How does a small helical protein hold on to a surface that offers little more than glycines, alanines and a few larger nonpolar side chains, bordered by charges? It must fit closely enough to exclude water without burying a polar group that has no partner. That is the problem posed by this site on 2-amino-4-hydroxy-6-hydroxymethyldihydropteridine diphosphokinase from Clostridia, where a helix and neighboring loops face a three-helix minibinder of 65 residues. Every complex described here is a model, and every binding outcome is a prediction drawn from such models, with nothing measured.

Target sequence: MKYAFIALGSNIEDREKNLKTAVAALGSVPGIKVVAASPIYQTKPVGYIYQSDFYNAVVKVVTRLSPEALFGVCLGIESGMGRVRTIKNGPRIIDLDLLLYEGYTCCTDFLILPHPRMKERAFVLKPLCEIFDSEEYRTALENLDTNDIIPVGEIEIL

Starting binder: METKEERKVRAFIEENMAELYKSEAVADEFADLLNESAKRIKTRAGLRRMFGNAIKVLKEKLAEQ

A model of the two together, with the target as the first chain:
């Protein structure tokens, strides 16, 4: 069994419900148990600023799935949720990003762990540091502006 | 256009998968199927389809009980 961390984001429709639905879907997959969740934060969009604010959270899972299998589950849940409610070329119903997998690093054409951009993303590091004790990521977070990252909700862990 | 795999994942999300995993042995087989399938897949698109394909296999197995 290995720990892994997954970032969630949503900026369309009922953002809180979308996050909770994705967490429930993850926990329903055999071989995945959600063991911790950060608060839900409201954050400003990065890059394309003409879209709604995001809700972001990070969850910790314990899993017997390989990093690639876990990543595939994340991609599948995104597709299953996003195709029903996505406006083409627009905001996203749900993003699931695999951030970290215990004891594992890789750099392939389709999967890079640790996630290559997480250290630049306050909307990832702020929630991550709430549930993961890491000097490395705390130090990275200290270099980022978190003034616009506002707690707005919670995710229940069963 | 929604793919066949995407329809299966959407159905999984909309349904209570707990009913599909009543047997610990079936749950273990599903996790093993995901792990084994992932070993052979070398693309992001393939991994995305892998979950929907595994759900199909599970549902077919349960229907045969």
């Amino acid at each position: 069994m290995k720990y892994a961390f997954i970032a969630l984001g949503s900026n369309i429709e009922d953002r809180e419900k979308n996050l909770k639905t994705a967490v429930a879907a993850l926990g329903s997959v055999p071989g995945i148990k959600v063991v911790a969740a950060s608060p839900i934060y409201q954050t400003k969009p990065v890059g394309y600023i003409y879209q709604s604010d995001f809700y972001n959270a990070v969850v910790k899972v314990v899993t017997r799935l390989s990093p690639e299998a876990l990543f595939g589950v994340c991609l599948g849940i995104e597709s299953g949720m996003g195709r029903v409610r996505t406006i083409k070329n627009g905001p996203r119903i749900i993003d699931l990003d695999l951030l970290l997998y215990e004891g594992y690093t890789c750099c392939t054409d389709f999967l890079i762990l640790p996630h290559p951009r997480m250290k630049e993303r306050a909307f990832v590091l702020k929630p991550l540091c709430e549930i993961f004790d890491s000097e490395e990521y705390r130090t990275a977070l200290e270099n980022l502006d978190t003034n616009d990252i506002i707690p707005v909700g919670e995710i229940e862990i069963l | 256009m929604e793919t066949k795999e995407e329809r299966k994942v959407r159905a999984f999300i909309e349904e209570n998968m707990a009913e599909l995993y009543k047997s610990e042995a079936v749950a273990d087989e599903f996790a093993d199927l995901l792990n084994e399938s992932a070993k052979r897949i070398k693309t992001r698109a393939g991994l995305r389809r892998m979950f929907g394909n595994a759900i199909k296999v599970l549902k077919e197995k349960l229907a045969e009980q």

Each step alters the running best, initially the starting binder, and is judged against it. Residues belong to the binder unless identified as the target's.

What happens with E6M/R10S, both in the first helix?

Result: The pair is predicted to be harmful. Glu6 had formed a salt bridge with target Arg83, and Arg10 had rested against target Gly80. Uncharged Met6 only grazes target Met81, and short Ser10 only grazes target Thr21. Val9 and Phe12 also lose contacts, suggesting that the helix as a whole sits less well.

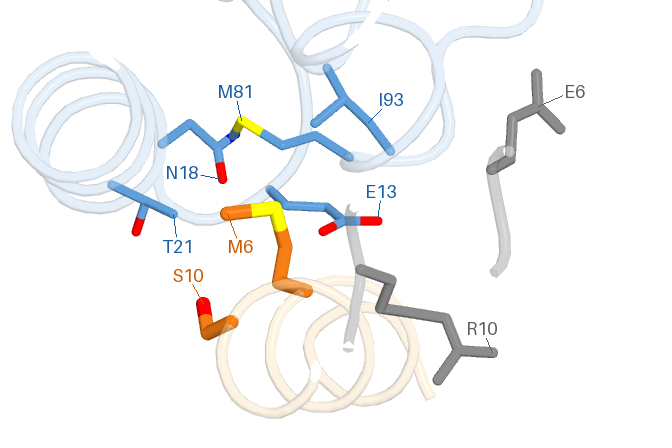
E6M/R10S near target Thr21 and Met81, with the old binder laid onto the new pose, old side chains gray, new ones orange and target residues blue. In every panel, a dashed line is a polar contact in that particular model; only those that persist from model to model count as bonds in the text.

What about E6Y/Y21E, in the first helix and the loop after it?

Result: By the model, this variant is less likely to bind. Tyr6 gives up the salt bridge and lies against target Lys17. Glu21 leaves target Pro30, which the tyrosine had covered, and a carboxylate is probably a poor substitute for a ring on that nonpolar surface.

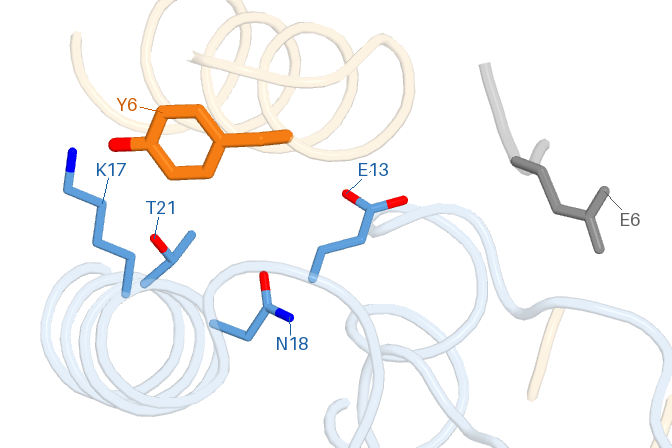
E6Y near target Lys17, Asn18 and Thr21, with the old binder laid onto the new pose.

How does the second helix respond to L34K/N35W?

Result: The change is predicted to be very harmful. Leu34 had leaned on target Leu65, while Asn35 had hydrogen-bonded to the backbone of target Arg64 and Ser66. The model now finds no reliable placement, plausibly because a charge replaces a nonpolar contact and a bulky ring replaces a fitted amide.

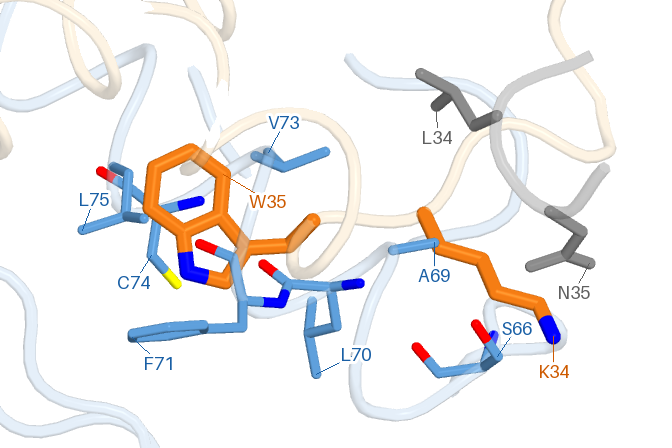
L34K/N35W laid onto the earlier design's pose, near target Ser66, Ala69 and Leu70.

What follows from E2L/F30R, at the amino terminus and in the second helix?

Result: The model makes binding much less likely. Position 2 had hardly engaged the target. Arg30 still reaches target Pro30, but the binder moves, and Glu6 and Val9 lose contacts. A charged side chain probably covers proline less well than phenylalanine does.

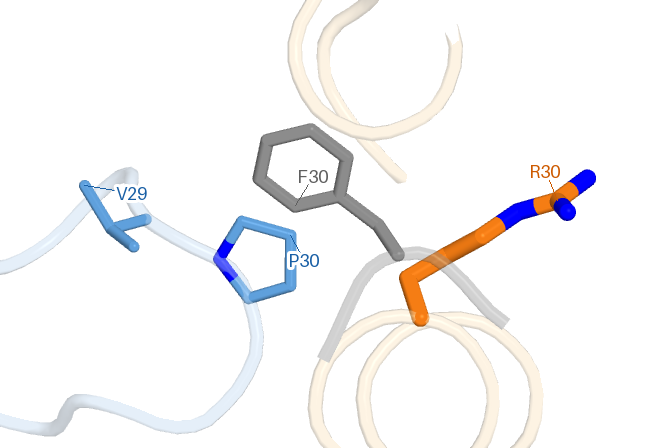
F30R beside target Val29 and Pro30.

What do the second helix's alanines do when changed by A27L/A31D?

Result: The predicted effect is harmful. Leu27 keeps the contact with target Pro30, and Asp31 adds a salt bridge to target Arg64 and a hydrogen bond to the backbone of target Gly31. However, Val9 and Phe12 lose contacts, so the local gains may come at the expense of the overall fit.

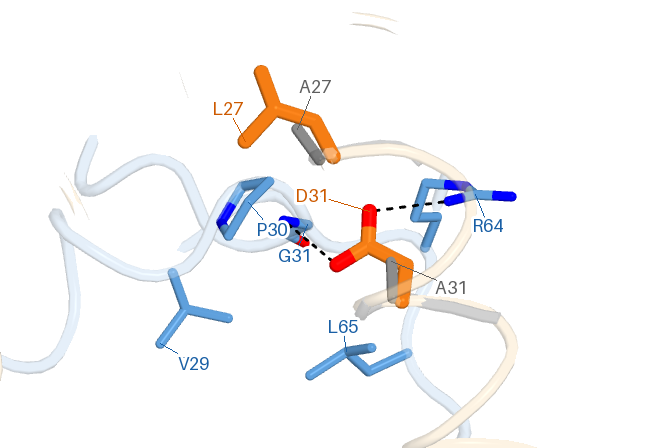
A27L/A31D near target Pro30, Gly31, Arg64 and Leu65.

What does Y21F/R48E do, removing a loop hydroxyl and reversing a charge in the third helix?

Result: This pair is predicted to be helpful, and it becomes the running best. Phe21 stays on target Pro30 with a less polar ring. Glu48 keeps the hydrogen bond to target Ser79, loses one to the backbone of target Leu75, and switches salt-bridge partner from target Glu78 to Arg92. Ala31 also reaches target Pro30, and Arg44 reaches target Phe110. Either substitution could contribute.

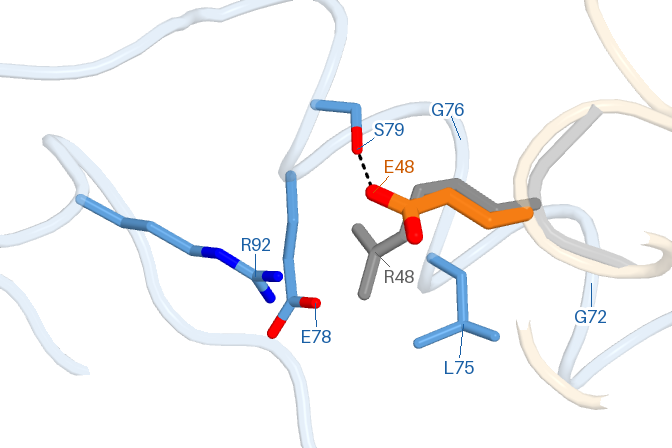
R48E among target Leu75, Glu78, Ser79 and Arg92.

What if E29K/E48R restores that arginine and reverses a charge in the second helix?

Result: The change is predicted to be harmless but no improvement, so the running best stands. Position 29 stays clear of the target with either residue. Arg48 recovers its salt bridge to target Glu78 and its backbone hydrogen bond, although it lies near the like charge of target Arg83.

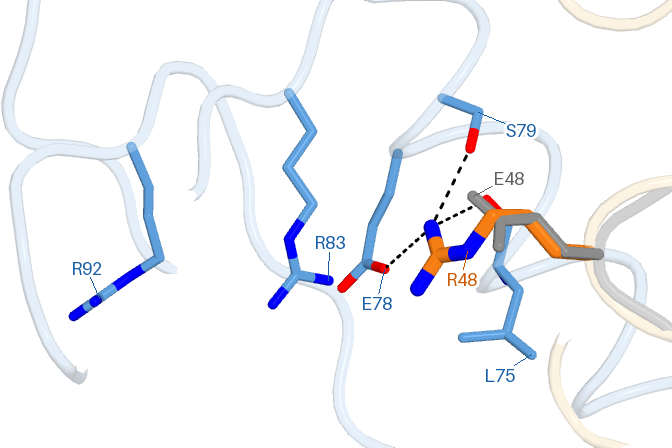
E48R near target Glu78, Ser79, Arg83 and Arg92.

And with E48R/N53T, both in the third helix?

Result: Binding is about as likely as before, by the model, and neither substitution is kept. Position 53 makes no lasting contact, and Arg48 again pairs with target Glu78. Position 48 apparently accepts either charge, perhaps because an opposite charge is available to each.

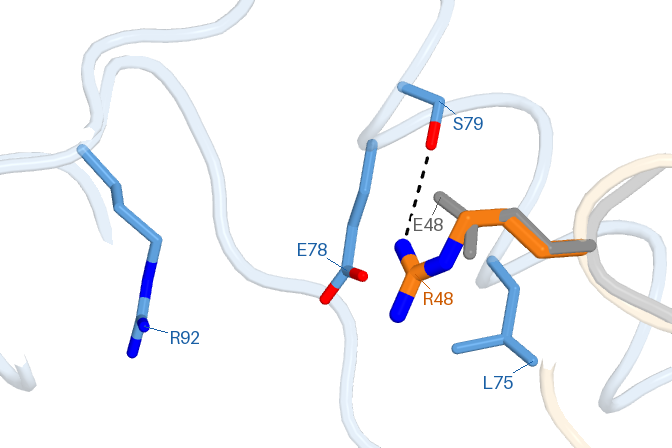
E48R beside target Leu75, Glu78, Ser79 and Arg92.

How does E6N/A38F fare, with a shorter residue in the first helix and a ring in the second?

Result: It is predicted to be severely harmful. Asn6 leaves target Ser79. Ala38 had nestled against target Glu68 and Ala69, whereas Phe38 meets only the glutamate, and the binder is displaced. The ring may be too large for this gap.

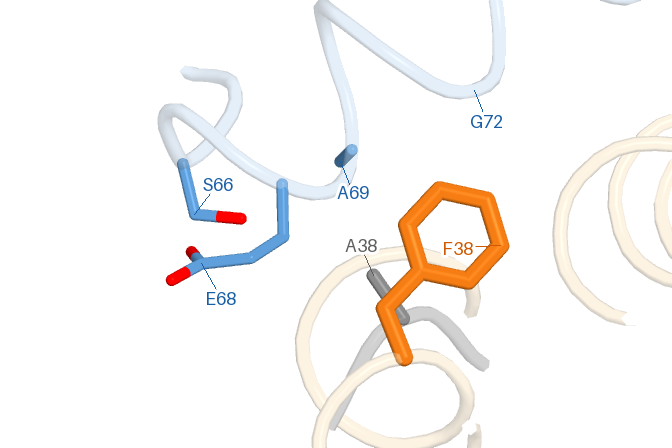
A38F near target Ser66, Glu68, Ala69 and Gly72.

What about F12A/A38L, which shrinks one side chain and enlarges another?

Result: This design is far less likely to bind, by the model, which cannot settle on a complex. Ala12 lacks the ring that covered target Ser28 and Val29, and Leu38 again adds bulk where alanine fitted. Crowding is a plausible cause, though not an isolated one.

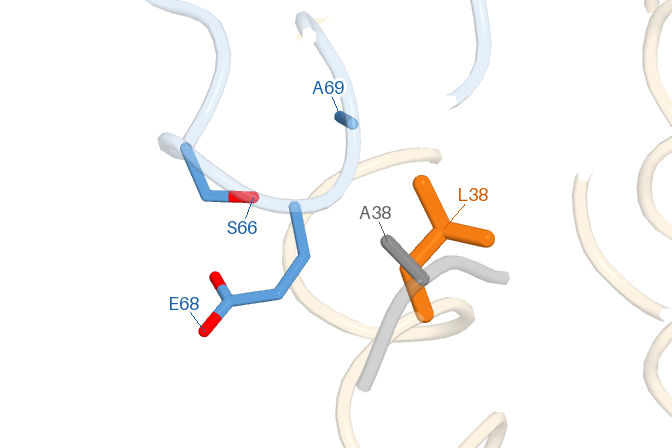
A38L near target Ser66, Glu68 and Ala69.

What comes of D32P/L47F, in the second and third helices?

Result: The model predicts a very harmful effect. Pro32 forfeits the salt bridge to target Arg64 and, lacking a backbone NH, may distort its helix. Phe47 retains leucine's contacts with target Phe71 and Phe110 and adds target Glu68 and Gly72, but the first helix loses contacts.

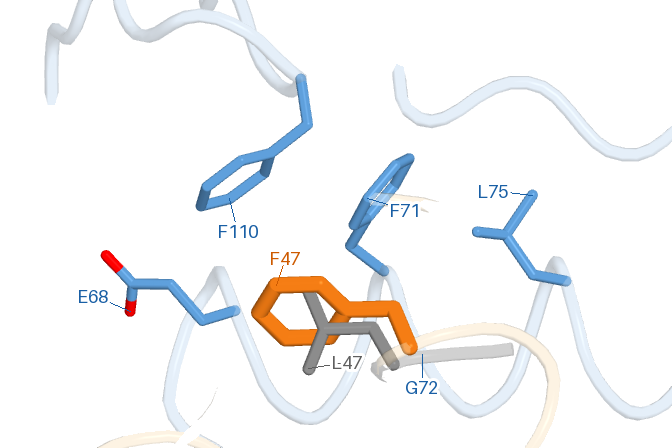
L47F among target Glu68, Phe71, Gly72 and Phe110.

What does E6Q/A27I do, removing a charge and enlarging an alanine?

Result: The variant is more likely to bind, by the model, and becomes the running best. Gln6 lets go of target Ser79, while Ile27 presents a larger nonpolar surface to target Pro30. The binder resettles: Val9 and Phe12 lose contacts, Leu20 joins the group around that proline, and Asp28 and Ala31 lie against target Arg64. Better enclosure of the proline may explain the gain, but the substitutions are not tested separately.

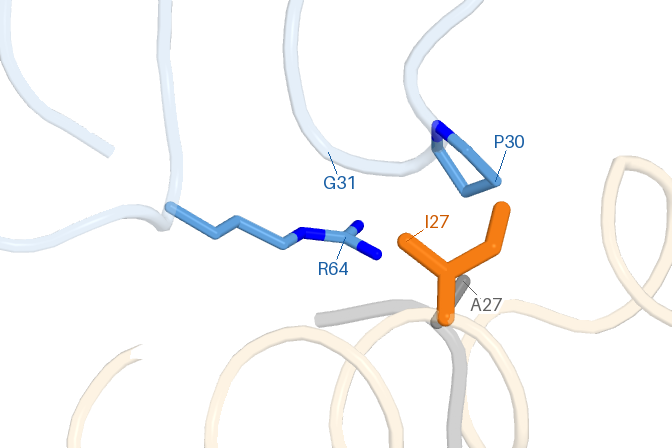
A27I near target Pro30, Gly31 and Arg64, with the old binder laid onto the new pose.

How does the binder take I27V/L47Q, in the second and third helices?

Result: The pair is predicted to be strongly harmful. Val27 still touches target Pro30, but the binder slides and Leu20 comes off it. Gln47 keeps target Phe110 and loses target Phe71, suggesting that an amide suits this aromatic patch poorly.

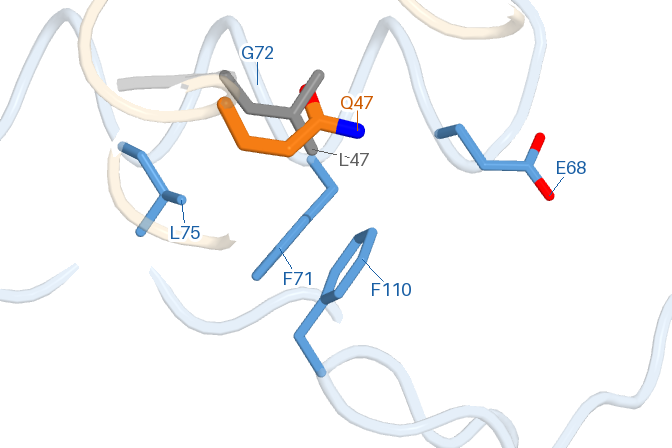
L47Q near target Phe71, Leu75 and Phe110.

What about K42E/L62M, in the second connecting loop and near the carboxyl terminus?

Result: These substitutions are predicted to be harmless, with no gain, and are not carried forward. Before and after, position 42 only skims target Phe110 and position 62 only skims target Ser28. Such peripheral side chains probably contribute little.

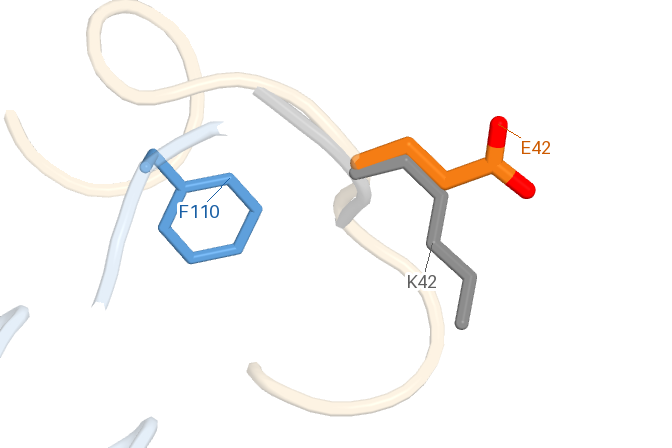
K42E beside target Phe110.

What happens with L20D/N35A, in the first and second helices?

Result: Binding becomes much less likely, by the model. Asp20 abandons target Pro30, and Ala35 cannot make asparagine's hydrogen bonds to target Arg64 and Ser66. The binder changes position, and Ile27 loses the proline too. Nonpolar cover and a polar anchor disappear together, so either may matter.

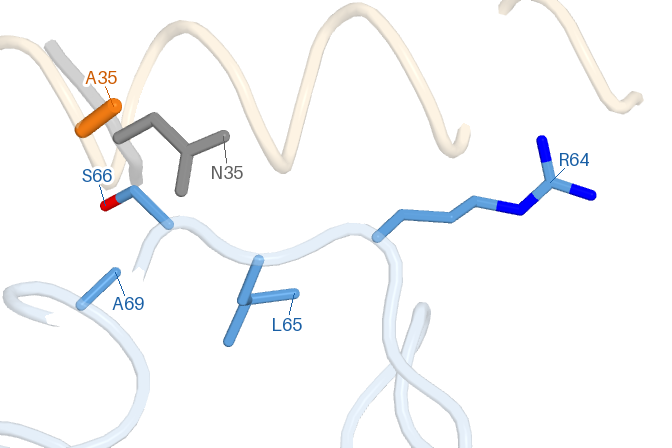
N35A near target Arg64, Leu65, Ser66 and Ala69.

How does F30A/L47Q compare, trimming a ring and introducing an amide?

Result: It is predicted to be harmful. Ala30 still meets target Pro30, with less surface to offer, and Ile27 loses its contact there. Gln47 merely brushes the patch that leucine occupied, again consistent with a preference for hydrocarbon beside target Phe71 and Phe110.

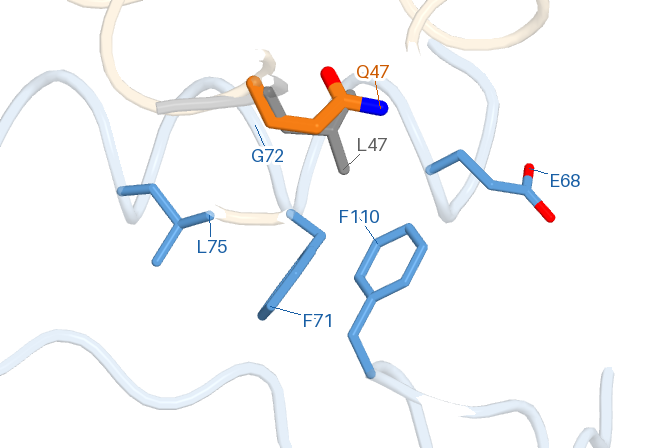
L47Q among target Glu68, Phe71, Gly72, Leu75 and Phe110.

What does L20V/R44V do, placing valines in the first and third helices?

Result: By the model, binding is far less likely, and no dependable arrangement emerges. Leu20 had reached target Pro30, and Arg44 had lain along target Leu75 despite the nearby positive charge of target Arg83. Valine may be too short for those contacts, and it also favors helices less.

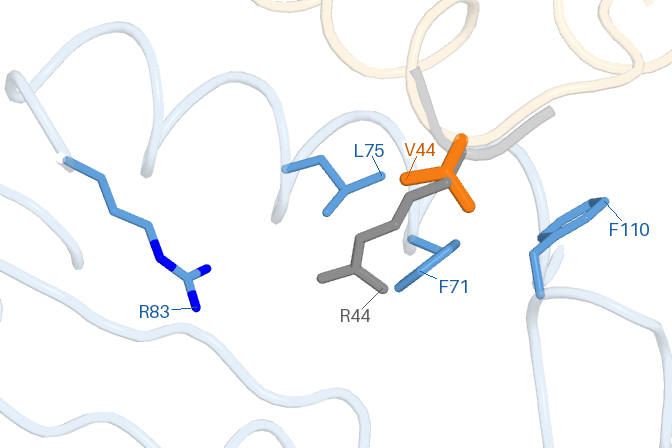
R44V near target Phe71, Leu75, Arg83 and Phe110.

What follows from I27D/T43V, in the second helix and the loop after it?

Result: The predicted effect is very harmful. Val43 loses only a glancing contact with target Phe110. Asp27 remains against target Pro30, where its carboxylate would probably shed water without finding a partner. The small change in contacts does not itself explain so large a loss.

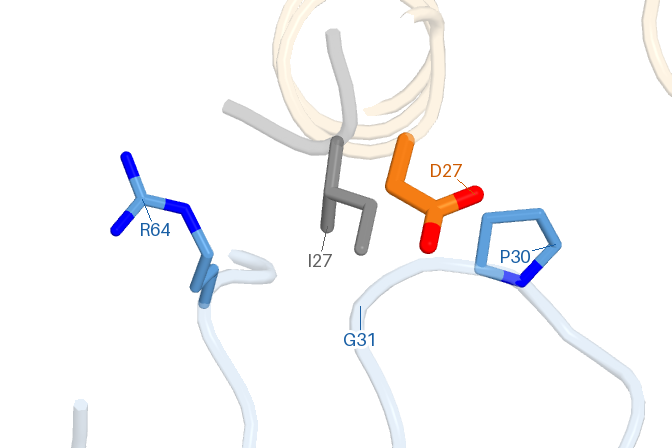
I27D near target Pro30, Gly31 and Arg64.

How does the third helix respond to L47A/L62F?

Result: This variant is much less likely to bind, by the model. Ala47 touches target Phe71 but no longer target Phe110, and Phe62 loses its faint contact with target Ser28. The binder repositions, taking Leu20 off target Pro30 and breaking the salt bridge between Asp28 and target Arg64. Alanine may be too small to secure the aromatic patch.

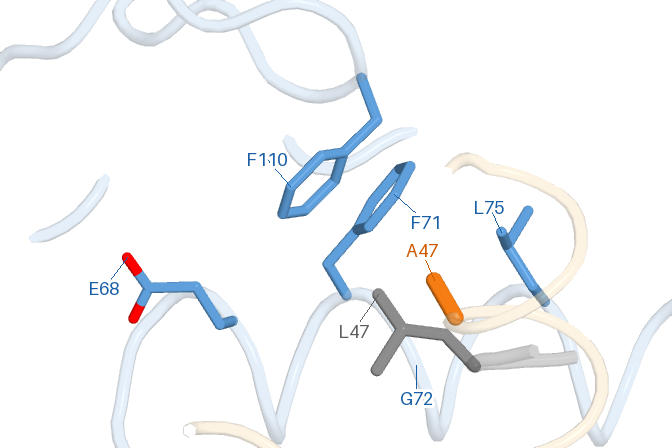
L47A near target Phe71, Leu75 and Phe110.

The best design overall carries E6Q/Y21F/A27I/R48E. It is far more likely to bind than the starting binder, by the model, and its interface is predicted with confidence.

Final binder: METKEQRKVRAFIEENMAELFKSEAVIDEFADLLNESAKRIKTRAGLERMFGNAIKVLKEKLAEQ

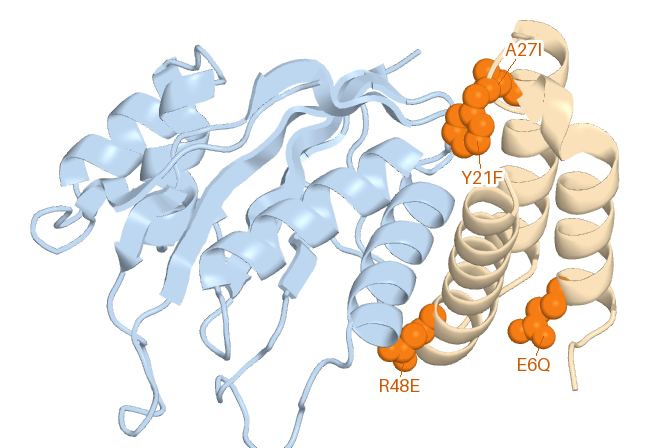
The final complex, with the target pale blue, the binder pale orange and the side chains that differ from the start as orange spheres.

What, then, does this target want? The predictions favor nonpolar side chains around target Pro30, supplied by Leu20, Phe21, Ile27, Phe30 and Leu58. Along the target's Arg64–Ser66 loop, they favor Asp28 for a salt bridge, Leu34 for nonpolar contact and Asn35 for hydrogen bonds, with small alanines at 31 and 38. Leu47 suits target Phe71 and Phe110, while Phe51 and Ile55, never varied here, cover the target helix around Gly72, Val73 and Gly76. Position 48 accepts glutamate or arginine, and the starting salt bridge from position 6 appears dispensable.

Because the substitutions come in pairs, the cautions are inferences. The predictions disfavor charges against target Pro30, bulk at 38, loss of the amide at 35, proline within the second helix, and a smaller, polar or aromatic replacement for Leu47.